The target was a nucleotidyltransferase family protein from a Caldilineaceae bacterium, possibly a single domain of it, and the binder was a 125-residue nanobody.

Target sequence: MTEKVELEPILQTIRNVQPELRERYHADIVGLFGSIVRGDQTASSDIDILVDLGQDAGLFDLVELSIFMEELLKRKVDAVPADSLRSELRETVMASIHPL

Starting nanobody: DVQLVESGGGSVQAGGSLRLSCAASGKTFGVLAMGWFRQAPGKEREGVAAGDWDDGSTYYADSVKGRFTVSLDNAENTVYLQMNSLKPEDTALYYCAAWAIVSYTSGPGIARLYWGQGTQVTVSS

Folding the sequences together gives this model.
């Protein structure tokens, strides 16, 4: 009855839409991080994605990408632009990231 | 965590004006951007207006350009939306959003997107 949320199906779904993400949002998904990568996610856990958005990306772009991903994955998505990572956090996030 | 407190919604006749405000409070290292989104019944949430905290750039949906003005108060971590020449199609639940970095006792957090609860705007013909 209850199924565990598996990382690989999520990754495949994202890989399938990368061309659309680049065309419509000028976005590349760098990878996933957080609970889904550690394997301690629940059905209600957010999916943390690290994204490369263009230098001129703003709040609209971030929100529209997040909404698109939430509809695709049927889960809440926290999209984090890679260039928003402070240097001290970057090592921690990149060490725990799962690439596509 | 960051809490967003919205105010200024209400009912107005077409052609009227309203001013929304939204303040970010809580333990934050900094706000990167704030803005307004809206959702009418049966529609998807859409962007209305937003501002970048760093350079003050503003962005608007085409449907509101010339009628709505977003403004930022960096000292108060507050975003405003002045809505003029309101039309019935502007009726929606208006959400404030902030992209912000939260301070934790164990170190700085990453930037995340925070949402308010929404404030209703109703424009009657």
């Amino acid at each position: 009855m209850t199924e565990k949320v598996e990382l690989e199906p999520i990754l495949q779904t994202i890989r399938n839409v990368q061309p659309e993400l680049r065309e419509r949002y000028h976005a590349d998904i760098v990878g996933l991080f957080g609970s889904i990568v550690r394997g301690d996610q629940t059905a209600s856990s957010d999916i943390d994605i690290l994204v490369d958005l263009g230098q001129d990306a703003g709040l609209f772009d971030l929100v529209e990408l997040s909404i698109f991903m939430e509809e695709l994955l049927k889960r809440k998505v926290d999209a984090v632009p890679a260039d928003s990572l402070r240097s001290e956090l970057r090592e921690t996030v990149m060490a725990s990231i799962h690439p596509l | 965590d960051v809490q967003l407190v919205e105010s200024g919604g209400g009912s107005v006749q077409a052609g009227g004006s309203l001013r929304l405000s939204c303040a970010a409070s809580g333990k934050t290292f900094g706000v990167l951007a704030m803005g307004w989104f809206r959702q009418a019944p049966g529609k998807e949430r859409e962007g209305v207006a937003a501002g970048d905290w760093d350079d003050g750039s503003t962005y608007y949906a085409d449907s509101v350009k010339g009628r709505f003005t977003v403004s930022l108060d960096n000292a108060e971590n507050t975003v405003y939306l002045q809505m003029n020449s309101l039309k019935p199609e502007d009726t929606a639940l208006y959400y404030c959003a902030a992209w912000a970095i939260v301070s934790y006792t164990s170190g700085p957090g990453i930037a995340r997107l925070y949402w308010g609860q929404g404030t209703q705007v109703t424009v009657s013909s």

The site comprised a largely hydrophobic helical stretch (L59, F60, L62, V63, I67), strands bearing V80, P81 and the acidic D48 and D78, and nearby F33, S84, L85, R86 and L89. Numbering runs sequentially along each chain, not by an antibody scheme. All structures and changes in binding described here were computed rather than measured. Each variant was compared with the parent sequence, the best design up to that point, and edits always refer to the binder.

Predicted binding after A33G/G35R/G109D was far worse than that of the starting parent. Positions 33 and 35 in CDR1 had grazed target L59, and 109 in CDR3 had grazed target L89. The variant could not be placed reliably. New charges beside leucines may have been costly, but no edit could be singled out.

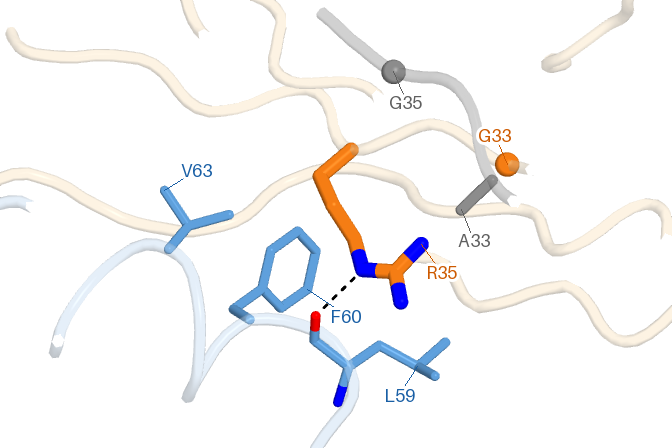
G35R and A33G near target L59, F60 and V63, with old side chains gray, new ones orange and target residues blue, as in all close-ups. Dashes in these pictures mark polar contacts in a single prediction; the text follows the consensus of the predictions, so the two can differ.

F29R/L113R, set against the parent sequence, was computed to bind far more weakly. F29 in CDR1 had rested on target R86, and L113 in CDR3 on target V63. No dependable complex emerged, plausibly because one arginine faced a like charge and the other a nonpolar surface.

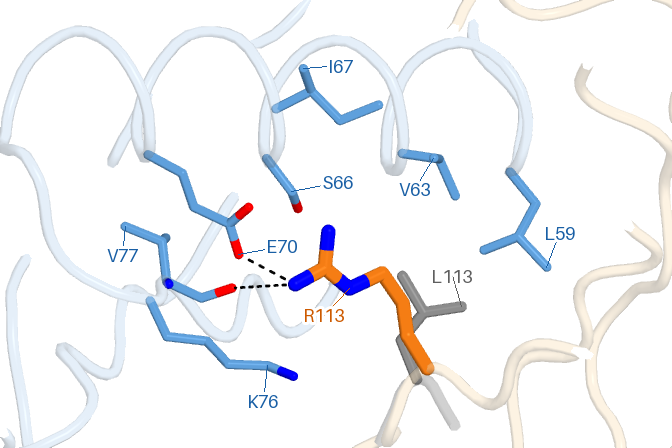
L113R with target L59, V63, S66 and I67.

For predicted binding, P108W was harmful. The CDR3 proline had lain against target R86, whereas tryptophan reached target V93, and binder F29 also lost R86. The new hydrophobic contact apparently did not repay the disturbance to the loop.

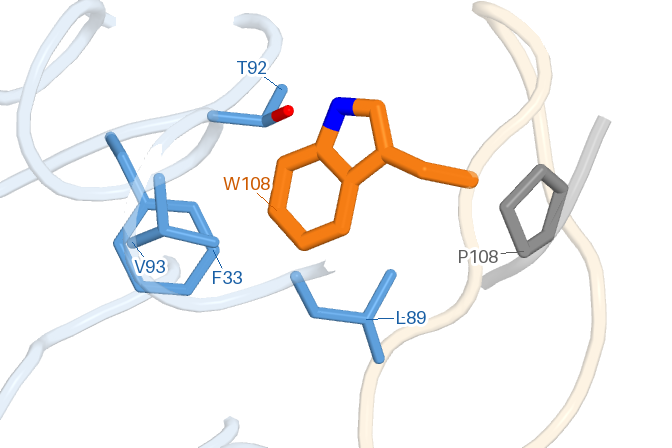
P108W near target F33, L89 and V93, with the old binder laid onto the new pose.

The G35F/A50N/P108Y form was modelled to grip the target far less tightly and had no trustworthy pose. A50 in CDR2 had nestled against target L59 and F60, a poor setting for a polar amide. The rings at 35 and 108 may also have crowded the interface.

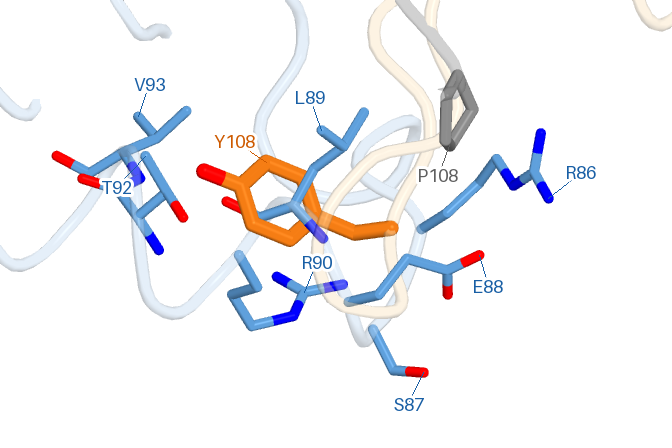
P108Y near target R86, L89 and V93, with the variant laid onto the earlier design's pose.

A33I/A97W/R112K left the predicted hold looser than the parent's. I33 leaned on target L59 and W97 in CDR3 on target V63, but the pose shifted. R112 had formed salt bridges with target D48 and D78, while lysine only brushed D78. Arginine's broad guanidinium group probably spanned these acids better, although the other edits could have contributed.

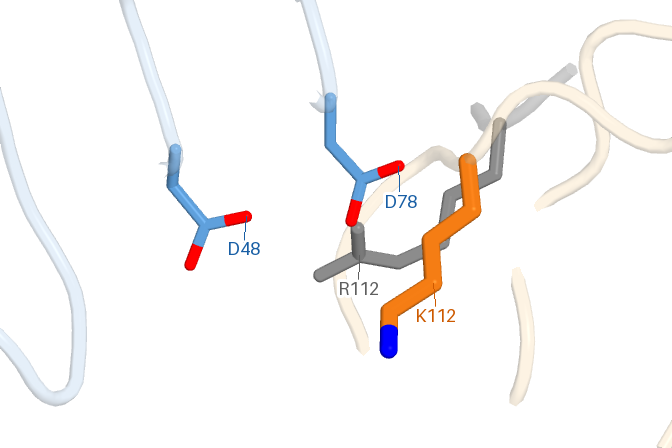
R112K with target D48 and D78.

Given P108I/I110F, the expected binding was diminished. I110 in CDR3 had fitted against target F33 and V80, and phenylalanine kept only F33. I108 gave up target R86 for a glancing contact with L89, and binder W99 lost target S84. The larger side chains seemed to fit less well.

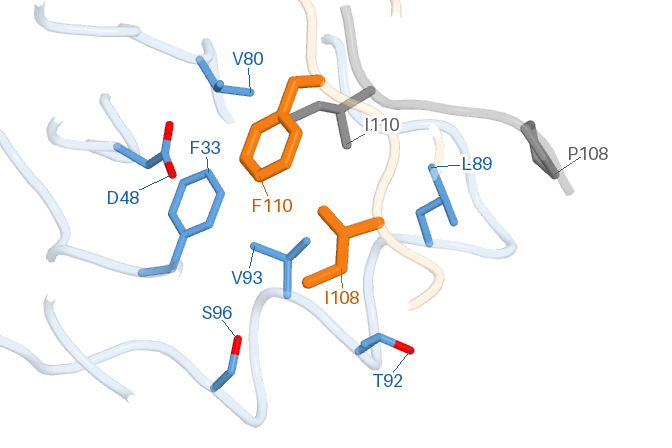
I110F and P108I near target F33, V80 and L89.

Computed binding after P108E/G109V/L113V was worse than the parent's. E108 formed a salt bridge with target R38 but sat near the like charge of D48. V109 met target L89, and V113 retained target V63. The pose moved and binder I110 lost target F33, which, with the repulsion, may have outweighed the gains.

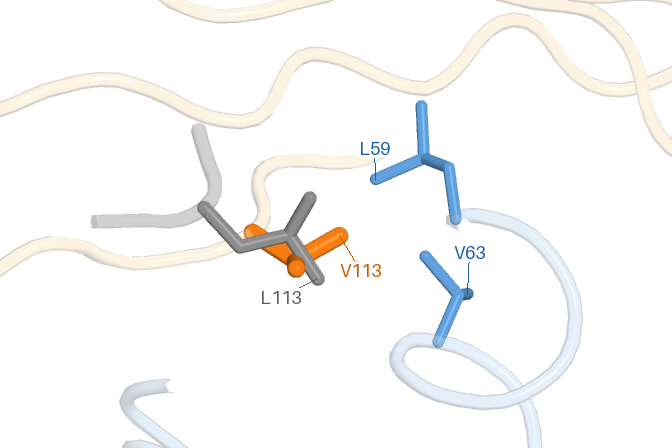
L113V with target L59 and V63.

I110W/A111T, compared with the parent, was weaker in the prediction. Tryptophan abandoned target F33 and V80 and merely skimmed L85. T111, like the alanine before it, only lightly touched the target around V80 and S84, and binder R112 lost its bridge to target D48. Added bulk probably kept this part of CDR3 from seating.

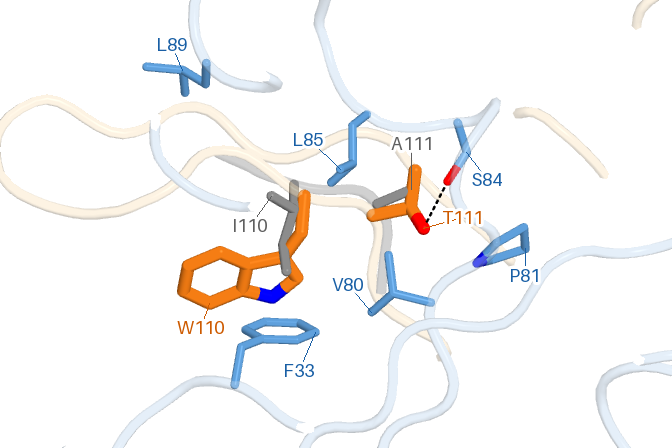
I110W and A111T near target F33, V80, S84 and L85.

For modelled binding, Y59R was inconsequential. The CDR2 tyrosine had scarcely reached target F60, whereas arginine lay along it and paired with target D61. Binder P108 meanwhile lost target R86, perhaps offsetting the gain, and the edit was not kept.

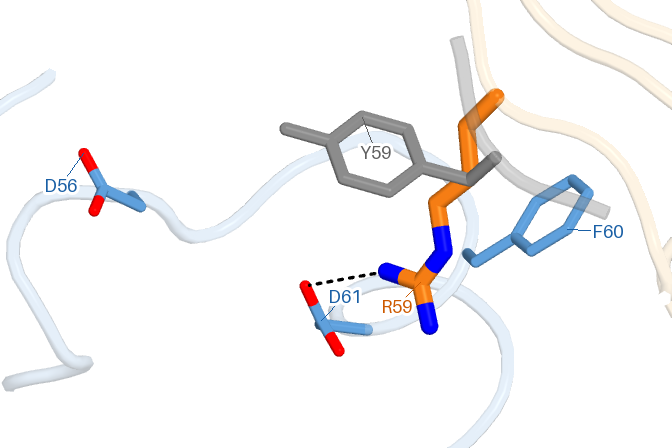
Y59R with target D56, F60 and D61.

The F29Y/A97W form was predicted to grip about as tightly as the parent. Y29 let go of target R86, while W97 covered target L59 and V63, where alanine had only grazed L59. Framework F37 moved from target L59 and F60 to I67, and binder A50 lost F60. Hydrophobic contact seemed merely redistributed, and the parent stayed.

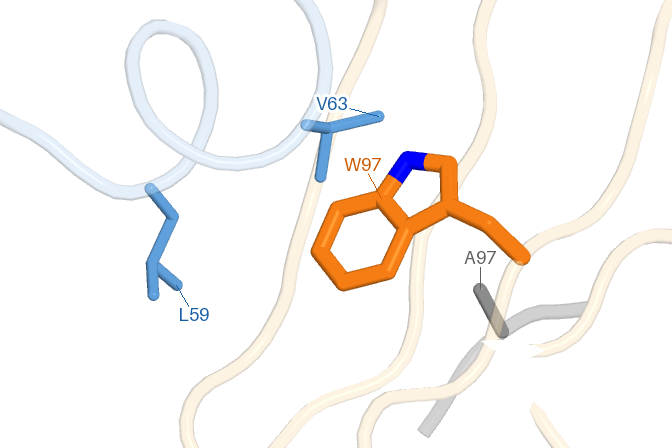
A97W with target L59 and V63.

G35Q/L113F left the computed hold far looser, with no credible pose. Both edits added volume against the target helix, near L59 and V63 respectively. Every variant that replaced G35 had fared this way, suggesting little room there, though none changed it alone.

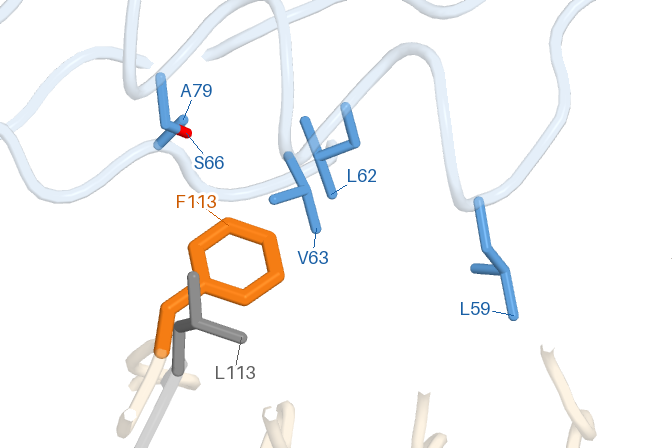
L113F with target L59, L62, V63 and S66.

Given W99L/T105S/P108G, the expected binding was improved, and this variant became the parent sequence. In CDR3, leucine kept target L62 but gave up tryptophan's contacts with P81 and S84. G108 left target R86 and skimmed E88 and L89, while position 105 remained without steady contact. Binder Y104 now reached target L89, and I110 reached L85. A slimmer, more flexible loop may have settled better, though the credit could not be divided.

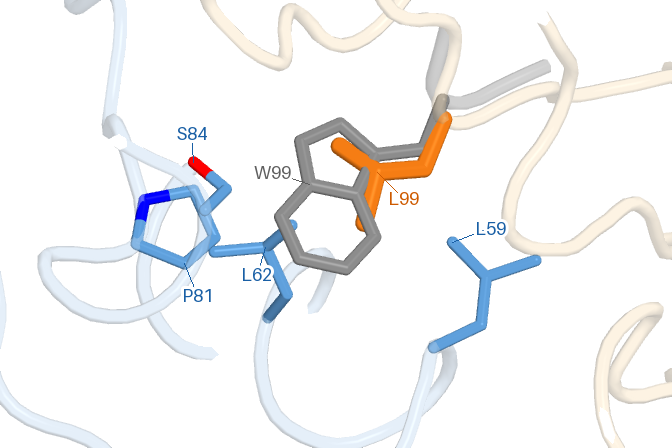
W99L with target L59, L62, P81 and S84.

Predicted binding after L99G was far worse than that of the new parent. Removing the side chain that had met target L62 left no reliable complex. Position 99 thus appeared to need some hydrophobic bulk, whether to fill the interface or to support the loop.

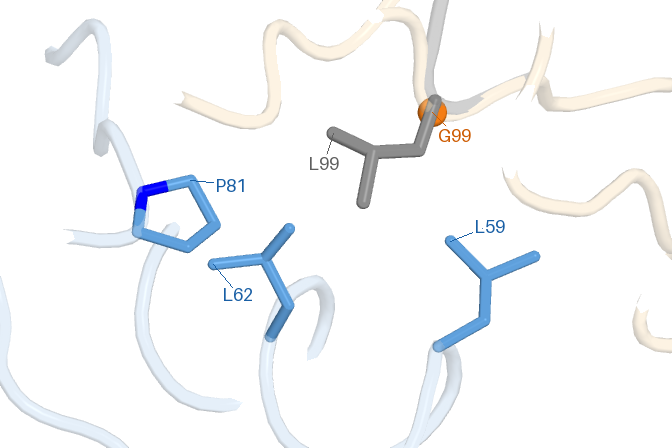
L99G near target L59, L62 and P81, with the variant laid onto the earlier design's pose.

R112Y, against the parent, was computed to be weaker. Tyrosine rested on target V80 but forfeited the salt bridges to D48 and D78, and binder Y104 lost target L89. This isolated edit, consistent with the earlier lysine variant, suggested that the acidic patch suited arginine particularly.

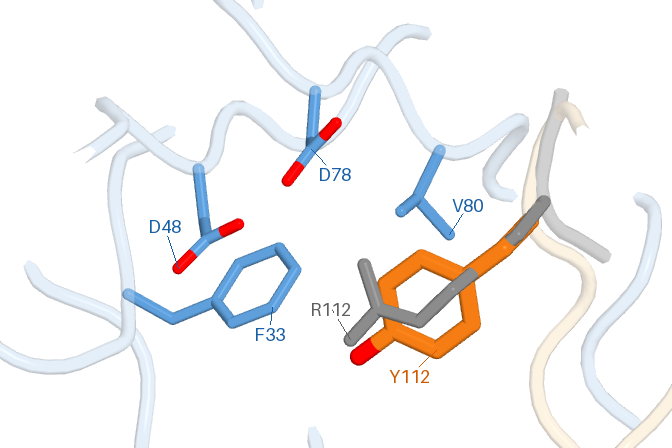
R112Y with target F33, D48, D78 and V80.

For predicted binding, A111G was beneficial, and it was carried forward. Alanine had only brushed target V80, P81 and S84, whereas the glycine backbone hydrogen-bonded to S84. Binder G109 also gained a main-chain hydrogen bond with the backbone of target R86, and L99 met target P81. Losing the methyl group probably let the loop lie closer.

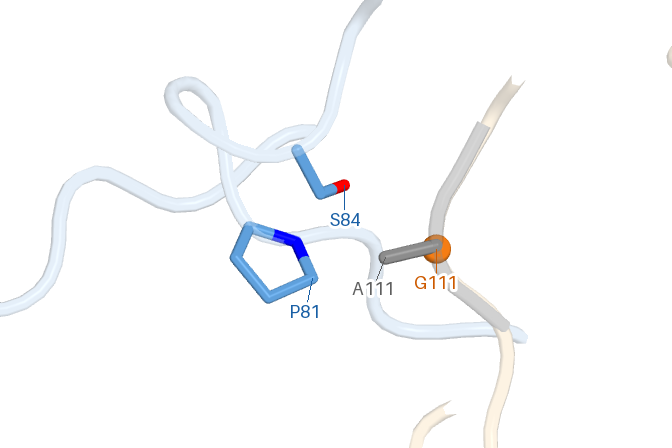
A111G with target P81 and S84.

The A33I/L99Q/G108S form was modelled to grip far less tightly. Position 33 still lay on target L59, but glutamine traded leucine's contacts with target L62 and P81 for a hydrogen bond to the A79 backbone. S108 grazed target D48 instead of L89, the pose shifted, and binder G109 lost its bond to target R86. A polar group at 99 may have been poor compensation for nonpolar contact.

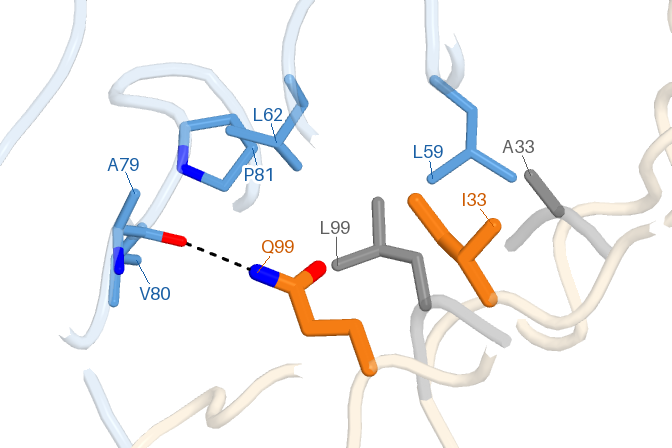
L99Q and A33I near target L59, L62, A79 and P81.

L32E/D52Y left the predicted hold tighter, and both edits entered the parent sequence. In CDR2, D52 had made no steady contact, but tyrosine lay against target L59 and hydrogen-bonded to its backbone. E32 in CDR1 lost leucine's faint contacts with target S84 and R86. Framework R45 gained a salt bridge with target E64 and, along with W115, reached I67, while binder F37 lost target L59 and L99 lost L62. Tyrosine was the likelier contributor, but it was not tested alone.

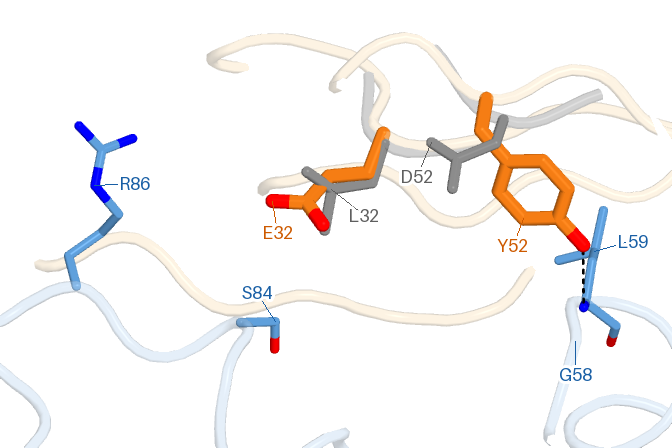
D52Y and L32E near target G58, L59, S84 and R86.

Given S103F/Y104D, the expected binding was greatly diminished. Position 103 in CDR3 made no steady contact either way. Y104 had lain against target F33 and L89, and aspartate kept only L89, while binder I110 also lost F33 and A50 lost target L59. Putting a charge in place of a ring probably disrupted this hydrophobic cluster.

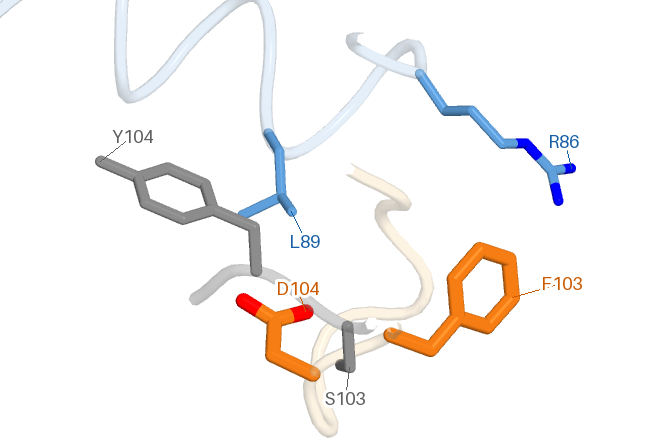
Y104D and S103F near target R86 and L89, with the old binder laid onto the new pose.

The best design overall carried L32E/D52Y/W99L/T105S/P108G/A111G. It was predicted to bind far better than the starting nanobody, with a confidently modelled interface.

Final nanobody: DVQLVESGGGSVQAGGSLRLSCAASGKTFGVEAMGWFRQAPGKEREGVAAGYWDDGSTYYADSVKGRFTVSLDNAENTVYLQMNSLKPEDTALYYCAALAIVSYSSGGGIGRLYWGQGTQVTVSS

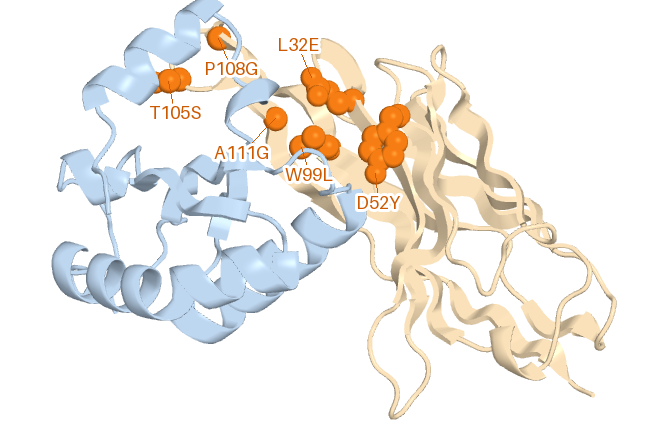
The final complex, with the target pale blue, the binder pale orange and side chains differing from the start as orange spheres.

Taken together, the predictions favored a binder that covered the target's helical stretch with hydrophobic side chains: A50 and Y52 on target L59, F37 on F60 and V63, L113 on L62 and V63, and W115 on V63 and I67. In CDR3 they favored leucine at 99 against target P81, tyrosine at 104 against F33 and L89, and isoleucine at 110 among F33, V80, L85 and L89. Glycines at 108, 109 and 111 accompanied backbone hydrogen bonds to target S84 and R86. Arginine suited 112, facing target D48 and D78, and binder R45 paired with target E64.

The predictions disfavored removing the side chain at 99, replacing R112 and placing tryptophan at 108. On the less direct evidence of combined edits, they also argued against any side chain at 35, aromatic rings at 110, and polar or charged groups at 50, 99, 104 and 113.